# A minibinder against bacterial 3-oxoacyl-[acyl-carrier protein] reductase

The starting design is a 64-residue minibinder that lays its first strand along a strand of bacterial 3-oxoacyl-[acyl-carrier protein] reductase and rests its helix against a neighboring target helix. All structures and binding effects described here are computed, and none has been measured.

Target sequence: MTDDSSNRGQANYSAAKAGLQGFTKTLAIELGPFGINVNAVAPGFIVTEMTRQTAQRIGMDFEENQKRAAERVPLRRVGQPEDVANVIAFLVSDDASYVSGQVIYVNGGSR

Starting design: HKKKKKIYITIVYNPDDGRLAVVVKDEDGTTLLDYSDDSDDGDFDEMFDRLLSIIAELLRKFLR

Backbone model:
Amino acid sequence: MTDDSSNRGQANYSAAKAGLQGFTKTLAIELGPFGINVNAVAPGFIVTEMTRQTAQRIGMDFEENQKRAAERVPLRRVGQPEDVANVIAFLVSDDASYVSGQVIYVNGGSR
Amino acid sequence: HKKKKKIYITIVYNPDDGRLAVVVKDEDGTTLLDYSDDSDDGDFDEMFDRLLSIIAELLRKFLR
């Protein structure tokens, strides 16, 4: 565990992940008999247009920051909005008809 | 006579910033809900209550 203010943030992050899993599973169990699938998506580090615009505004080395972030990701790349959108589209489609109660971490294998 | 349709609820939650979205479609691909909440209220208990309210309202509208 970290030993500063980010320690509180990590505890909240872990509690939020556990709560999301329990909430999603409970809803899936309760709503399943009504023909309702319930799943969740938790994105990891996703680069957006805002991230790119911010780097340009402050003169930050956007490529270097992306490279550093990518080194911490098992798939060795940062995520893109499409990485998350494609999972959402699958989960809300009939192709996912037997997938319910799941939390999908779209994070490139990160913690 | 009302037909039951499959409904697909996906919650999108980013624990780093507390942002929440809920996407709901039926089996035909019709969007029943596309909610996003830019609230910086990061308390998970308040998020849980908000989600329950959103889902309860959805169920009231589309399964009666």

Binder I7, I9, I11 and Y13 form backbone hydrogen bonds along target G35, N37, N39 and V41, while binder Y8 hydrogen bonds to target D94. On the binder helix, F44 covers target A16, G19 and L20, and binder F48, L51, L52 and I55 surround target F23. Every replacement is in the binder, and each mutant is compared with the parent, the best design so far.

## The paired strand

The first mutant is I9Q+I55Q. Strand residue I9 touches target I36 and V38, and helix residue I55 touches target F23. The pair is predicted to be harmless. Q9 loses the packing but keeps its backbone bonds, which may matter more, and Q55 meets target L27. The parent stays.

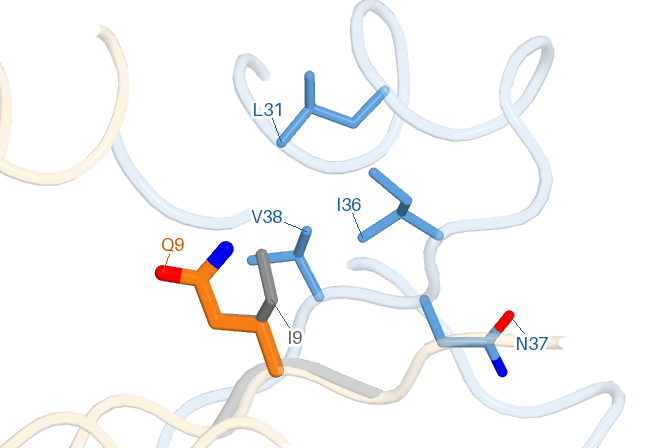
I9Q beside target I36 and V38, with the old side chain gray, the new one orange and target residues blue. Here and below, any dashes link polar atoms that lie close in one sampled model; the text goes by what most predictions agree on, which may be fewer bonds.

K6R+I7L changes the strand's entrance, where K6 touches target G35 and hydrogen bonds to target N37, and I7 lies against target I36. The predicted effect is positive. Both new residues keep these contacts, so the cause is unclear and neither can take sole credit. This mutant becomes the parent.

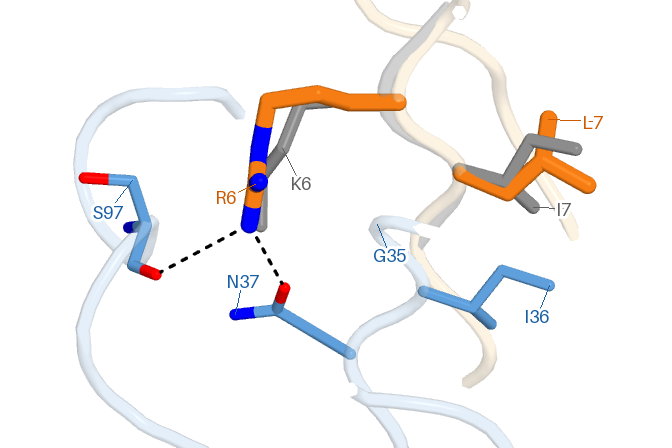
K6R and I7L with target G35, I36, N37 and S97.

R6H+I9Y replaces the arginine at target G35 and N37 and the isoleucine at target I36 and V38. It is predicted to impair binding severely. H6 retains a hydrogen bond to target N37, while Y9 keeps its packing only with target V38. The ring may be too bulky here, though histidine could also contribute.

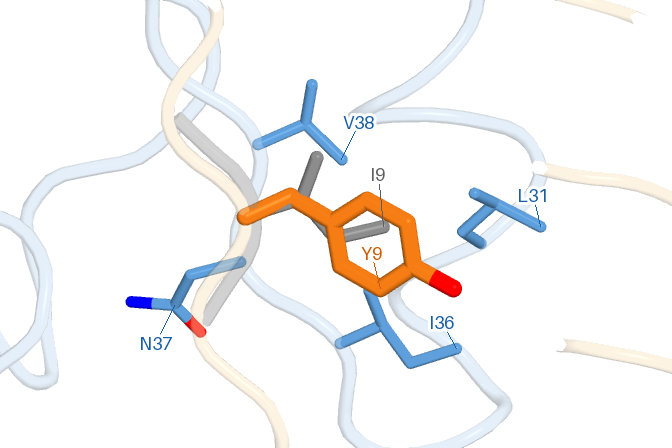
I9Y among target L31, I36, N37 and V38.

I9L+I11Y alters I9, against target I36 and V38, and I11, against target F23 and A40. Predicted binding is essentially unchanged. L9 loses its packing, while Y11 reaches target L20 and hydrogen bonds to target T24. With the backbone pairing intact, gains and losses may cancel. Neither replacement is kept.

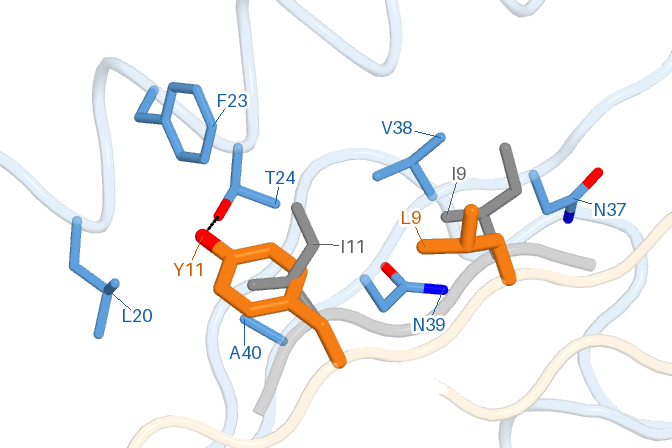
I9L and I11Y near target L20, F23, T24, V38 and A40.

## The helix face and the neighboring strands

F44D+L59Q changes both ends of the helix, where F44 covers target A16 and G19, and L59 meets target L31 and I36. The predicted effect is strongly negative. D44 only grazes target N12 and A16, and Q59 has no stable contact. Polar side chains probably leave these nonpolar patches poorly covered.

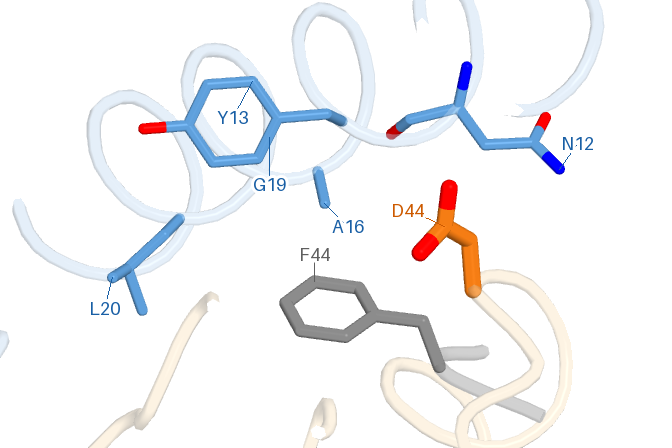
F44D facing target N12, A16, G19 and L20.

In I11H+F44T, the outgoing isoleucine touches target F23 and A40, and the phenylalanine touches target A16 and G19. The mutant is predicted to be harmful. H11 keeps its neighbors and adds hydrogen bonds to target T24 and N39, but T44 loses steady contact. Losing the ring plausibly outweighs the new bonds.

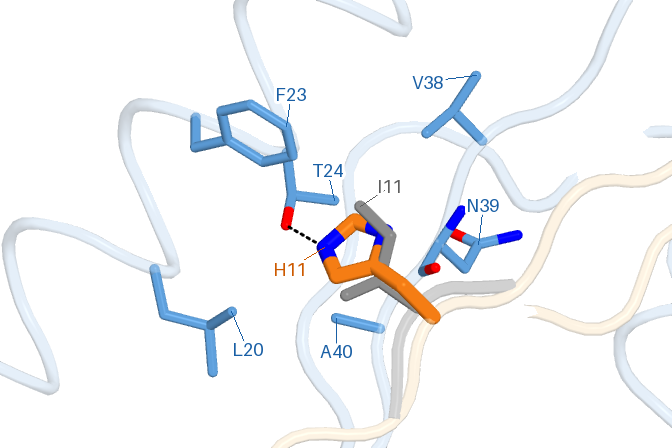
I11H with target F23, T24, N39 and A40.

K25I+F48L replaces second-strand K25, against target V92, and helix residue F48, which spans target G19, L20 and F23. The predicted effect is neutral, and the parent stays. I25 still meets target V92, and L48 holds only target F23, suggesting that the ring's wider reach is dispensable.

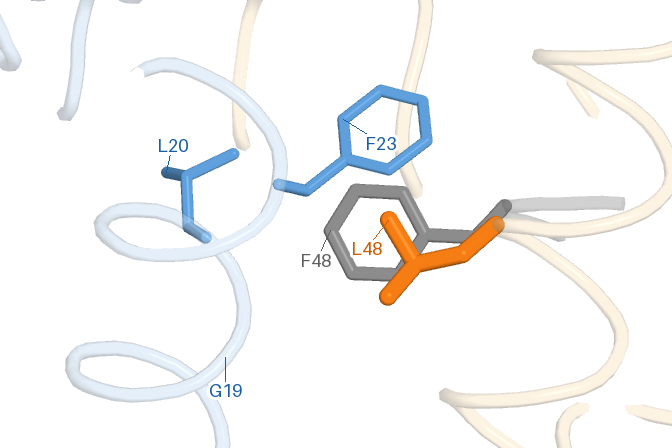
F48L beside target G19, L20 and F23.

R6F+V23I exchanges R6, hydrogen bonded to target N37, and second-strand V23, which brushes target V92. Binding is predicted to be greatly impaired. F6 still touches target G35 but cannot make the side-chain hydrogen bond, while I23 remains peripheral. The lost polar contact is a likely cause, though it is not isolated.

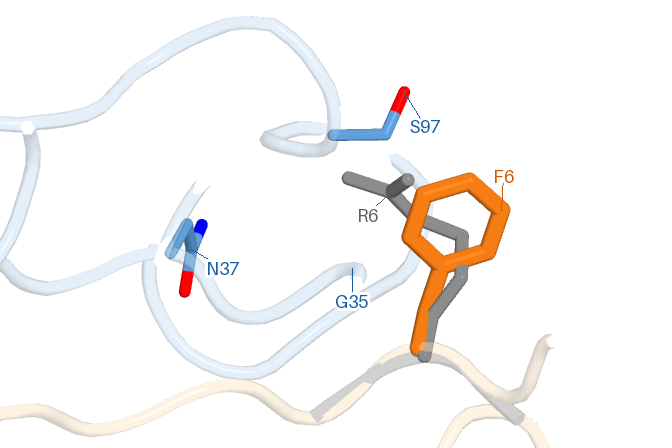
R6F near target G35, N37 and S97.

L7F+F48H changes the leucine on target I36 and the ring over target G19, L20 and F23. The predicted effect is negative. F7 preserves the leucine's contacts, and H48 retains only target F23. Leucine at 48 narrows the contacts similarly without predicted harm, so histidine's polarity or the bulk of F7 may be responsible.

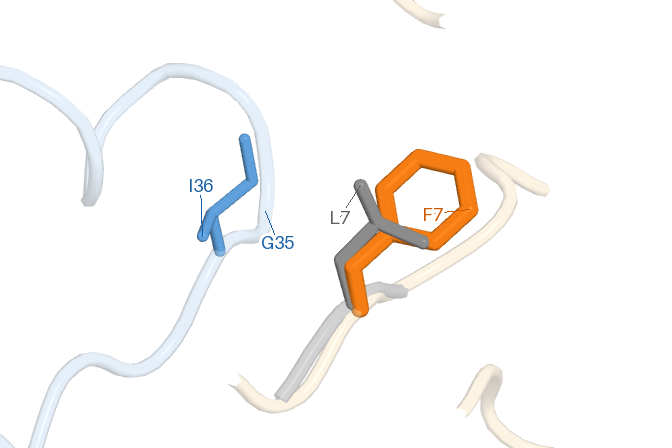
L7F against target G35 and I36.

F48L+L63Y again replaces the ring over target G19, L20 and F23, now together with L63, which touches target F34 from the helix's end. The pair is predicted to improve binding. L48 keeps target F23, while Y63 hydrogen bonds to the backbone of target F34 and rests on target I36. That added bond is a plausible reason, although Y63 is never tested alone. Both replacements enter the parent.

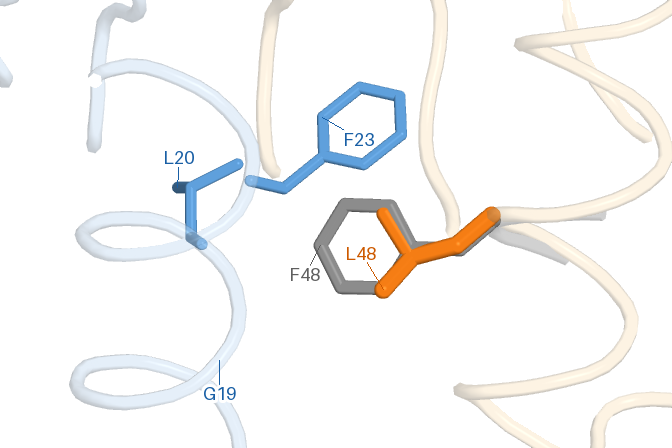
F48L with target G19, L20 and F23.

## The rim of the interface

H1P+V23L changes the terminal H1, which has no lasting target contact, and V23, at the fringe of target V92. It is predicted to be harmless but is not carried forward. P1 remains free, and L23 settles against target V92, a contact that apparently adds little.

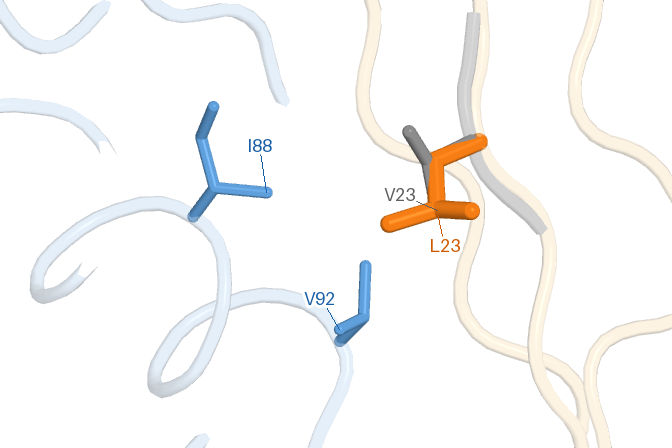
V23L beside target I88 and V92.

I55R+Y63F replaces I55, in light contact with target L27, and Y63, which engages target F34 and I36. The predicted harm is large. R55 meets target F23 and L27 and forms a salt bridge with target E30, but F63 lacks the hydroxyl that bonds to target F34. Binder Y8 also loses its bond to target D94. The missing bonds, or a charge beside nonpolar residues, may outweigh the salt bridge.

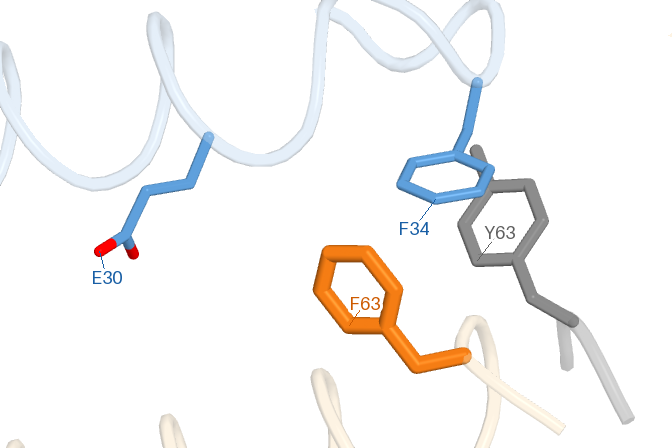
Y63F near target E30 and F34, with the old binder laid onto the new pose.

H1P+D16Q alters two loop residues, neither in steady contact with the target. Predicted binding hardly moves, and the parent stays. P1 is still free and Q16 only skims target G44, F45 and I46, probably too lightly to matter.

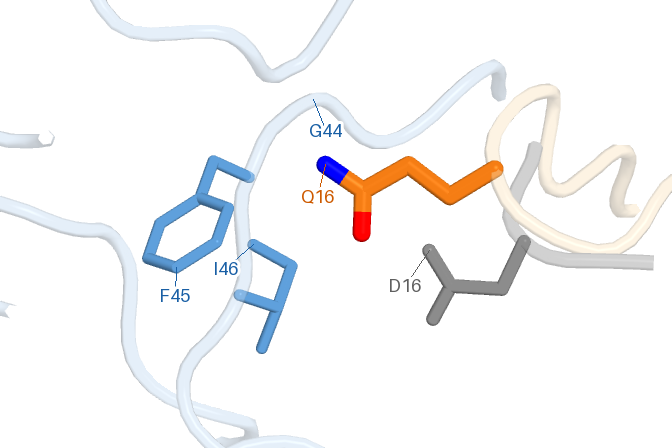
D16Q near target G44, F45 and I46.

## Packing across the strands and helix

L7W+L52I replaces the leucines on target I36 and F23, respectively. This is predicted to impair binding. Both new residues keep those partners, but binder L59 loses target I36. As with phenylalanine, a ring at position 7 may crowd this corner.

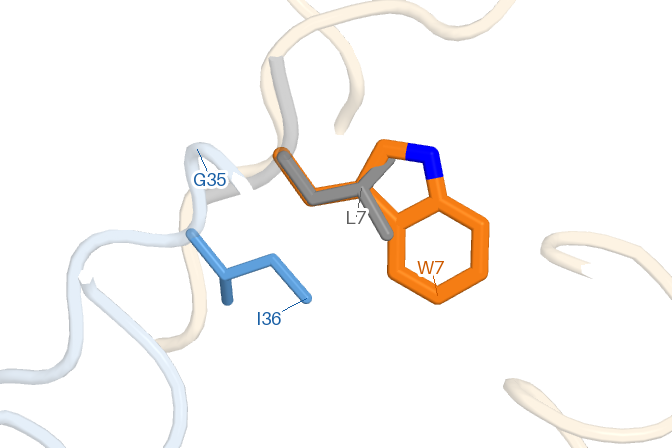
L7W against target G35 and I36.

L7T+L51F changes L7, on target I36, and helix residue L51, which just reaches target F23. The predicted effect is sharply negative. T7 keeps its backbone bonds, yet both it and binder L59 lose target I36, while F51 gains packing against target F23 and L27. Uncovering target I36 is a likely cost, though the new ring may also fit poorly.

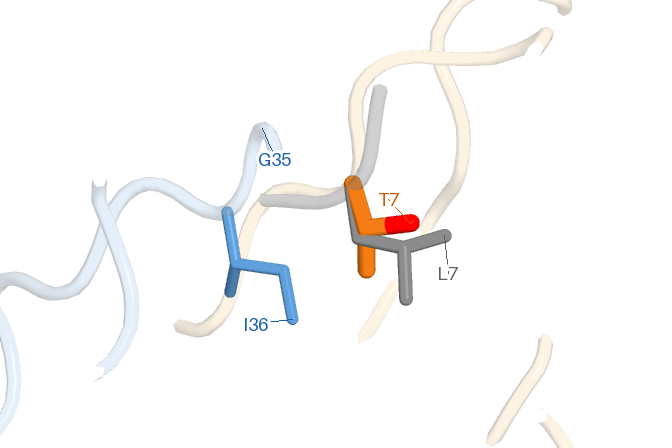
L7T beside target G35 and I36.

V12A+K25R involves two strand residues, V12 on target I88 and K25 on target V92. The pair is predicted to be harmless, and neither is kept. A12 makes only glancing contacts, and R25 holds target V92. Binder T10 now meets target I88, perhaps compensating for the smaller side chain.

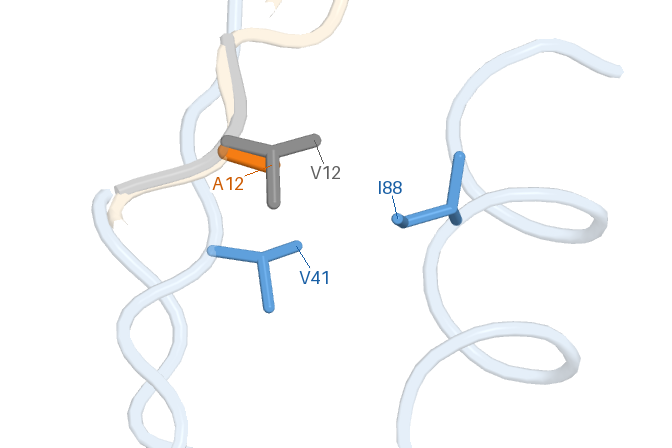
V12A with target V41 and I88.

F44A+L48V shortens the helix residues covering target A16 and G19, and target F23, respectively. It is predicted to be very harmful. A44 scarcely reaches target A15 and A16, and V48 has no stable partner. Both seem too short to fill the space between the helices.

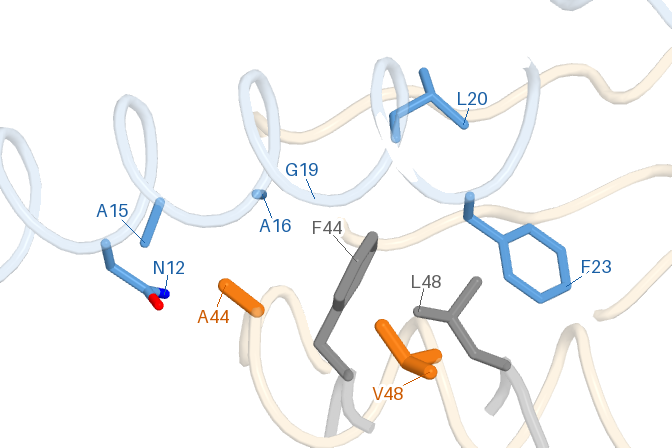
F44A and L48V facing target A15, A16, G19 and F23.

V23W+L51Y enlarges two residues that lightly touch target V92 and F23, respectively. The predicted effect is strongly negative. W23 lies against target I88 and Y51 remains marginal, while binder Y8 loses target S93 and D94. The added bulk may shift how the binder sits.

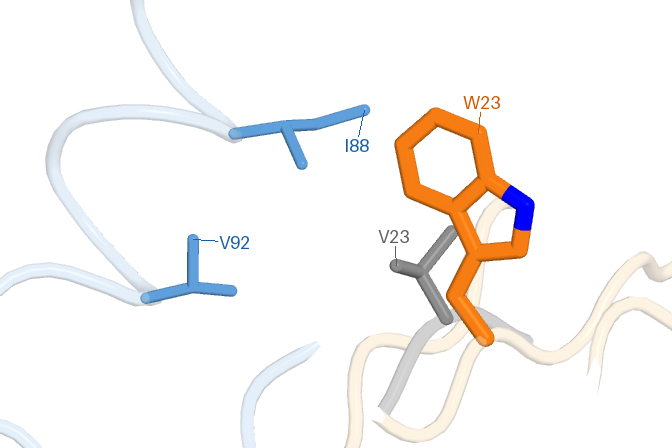
V23W near target I88 and V92.

## The whole interface

The best design carries K6R+I7L+F48L+L63Y. It is predicted to bind better than the starting design, and its interface is modelled with confidence.

Final design: HKKKKRLYITIVYNPDDGRLAVVVKDEDGTTLLDYSDDSDDGDFDEMLDRLLSIIAELLRKFYR

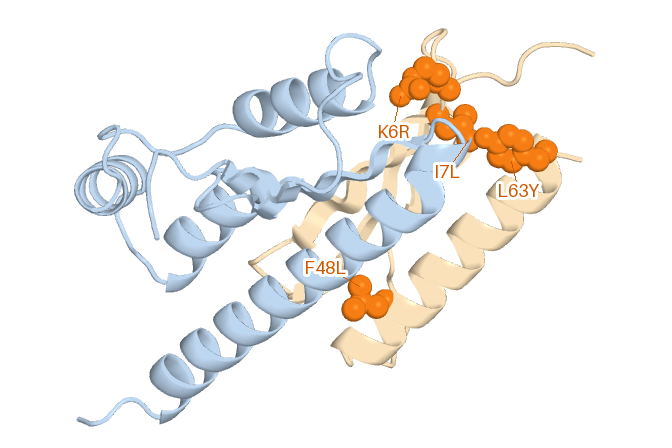
The final complex, with the target pale blue, the binder pale orange and the side chains that differ from the start as orange spheres.

The predictions favor a binder whose positions 7, 9, 11 and 13 pair their backbone with the target from G35 to V41. Along this edge they favor arginine at 6, bonded to target N37, leucine at 7, covering target I36, and an undisturbed bond from binder Y8 to target D94. On the helix they favor phenylalanine at 44 over the small target residues A16 and G19, leucines at 48 and 52 on target F23, leucine at 59 on target L31 and I36, and tyrosine at 63 bonded to the backbone of target F34.

Because the replacements come in pairs, preferences at single positions remain inferences. Binder positions 1, 12, 16 and 25 appear tolerant of the changes tried. The predictions disfavor small or polar residues at 44 and 48, rings at 6, 7, 9, 23 and 51, threonine at 7, and new contacts gained at the expense of existing hydrogen bonds.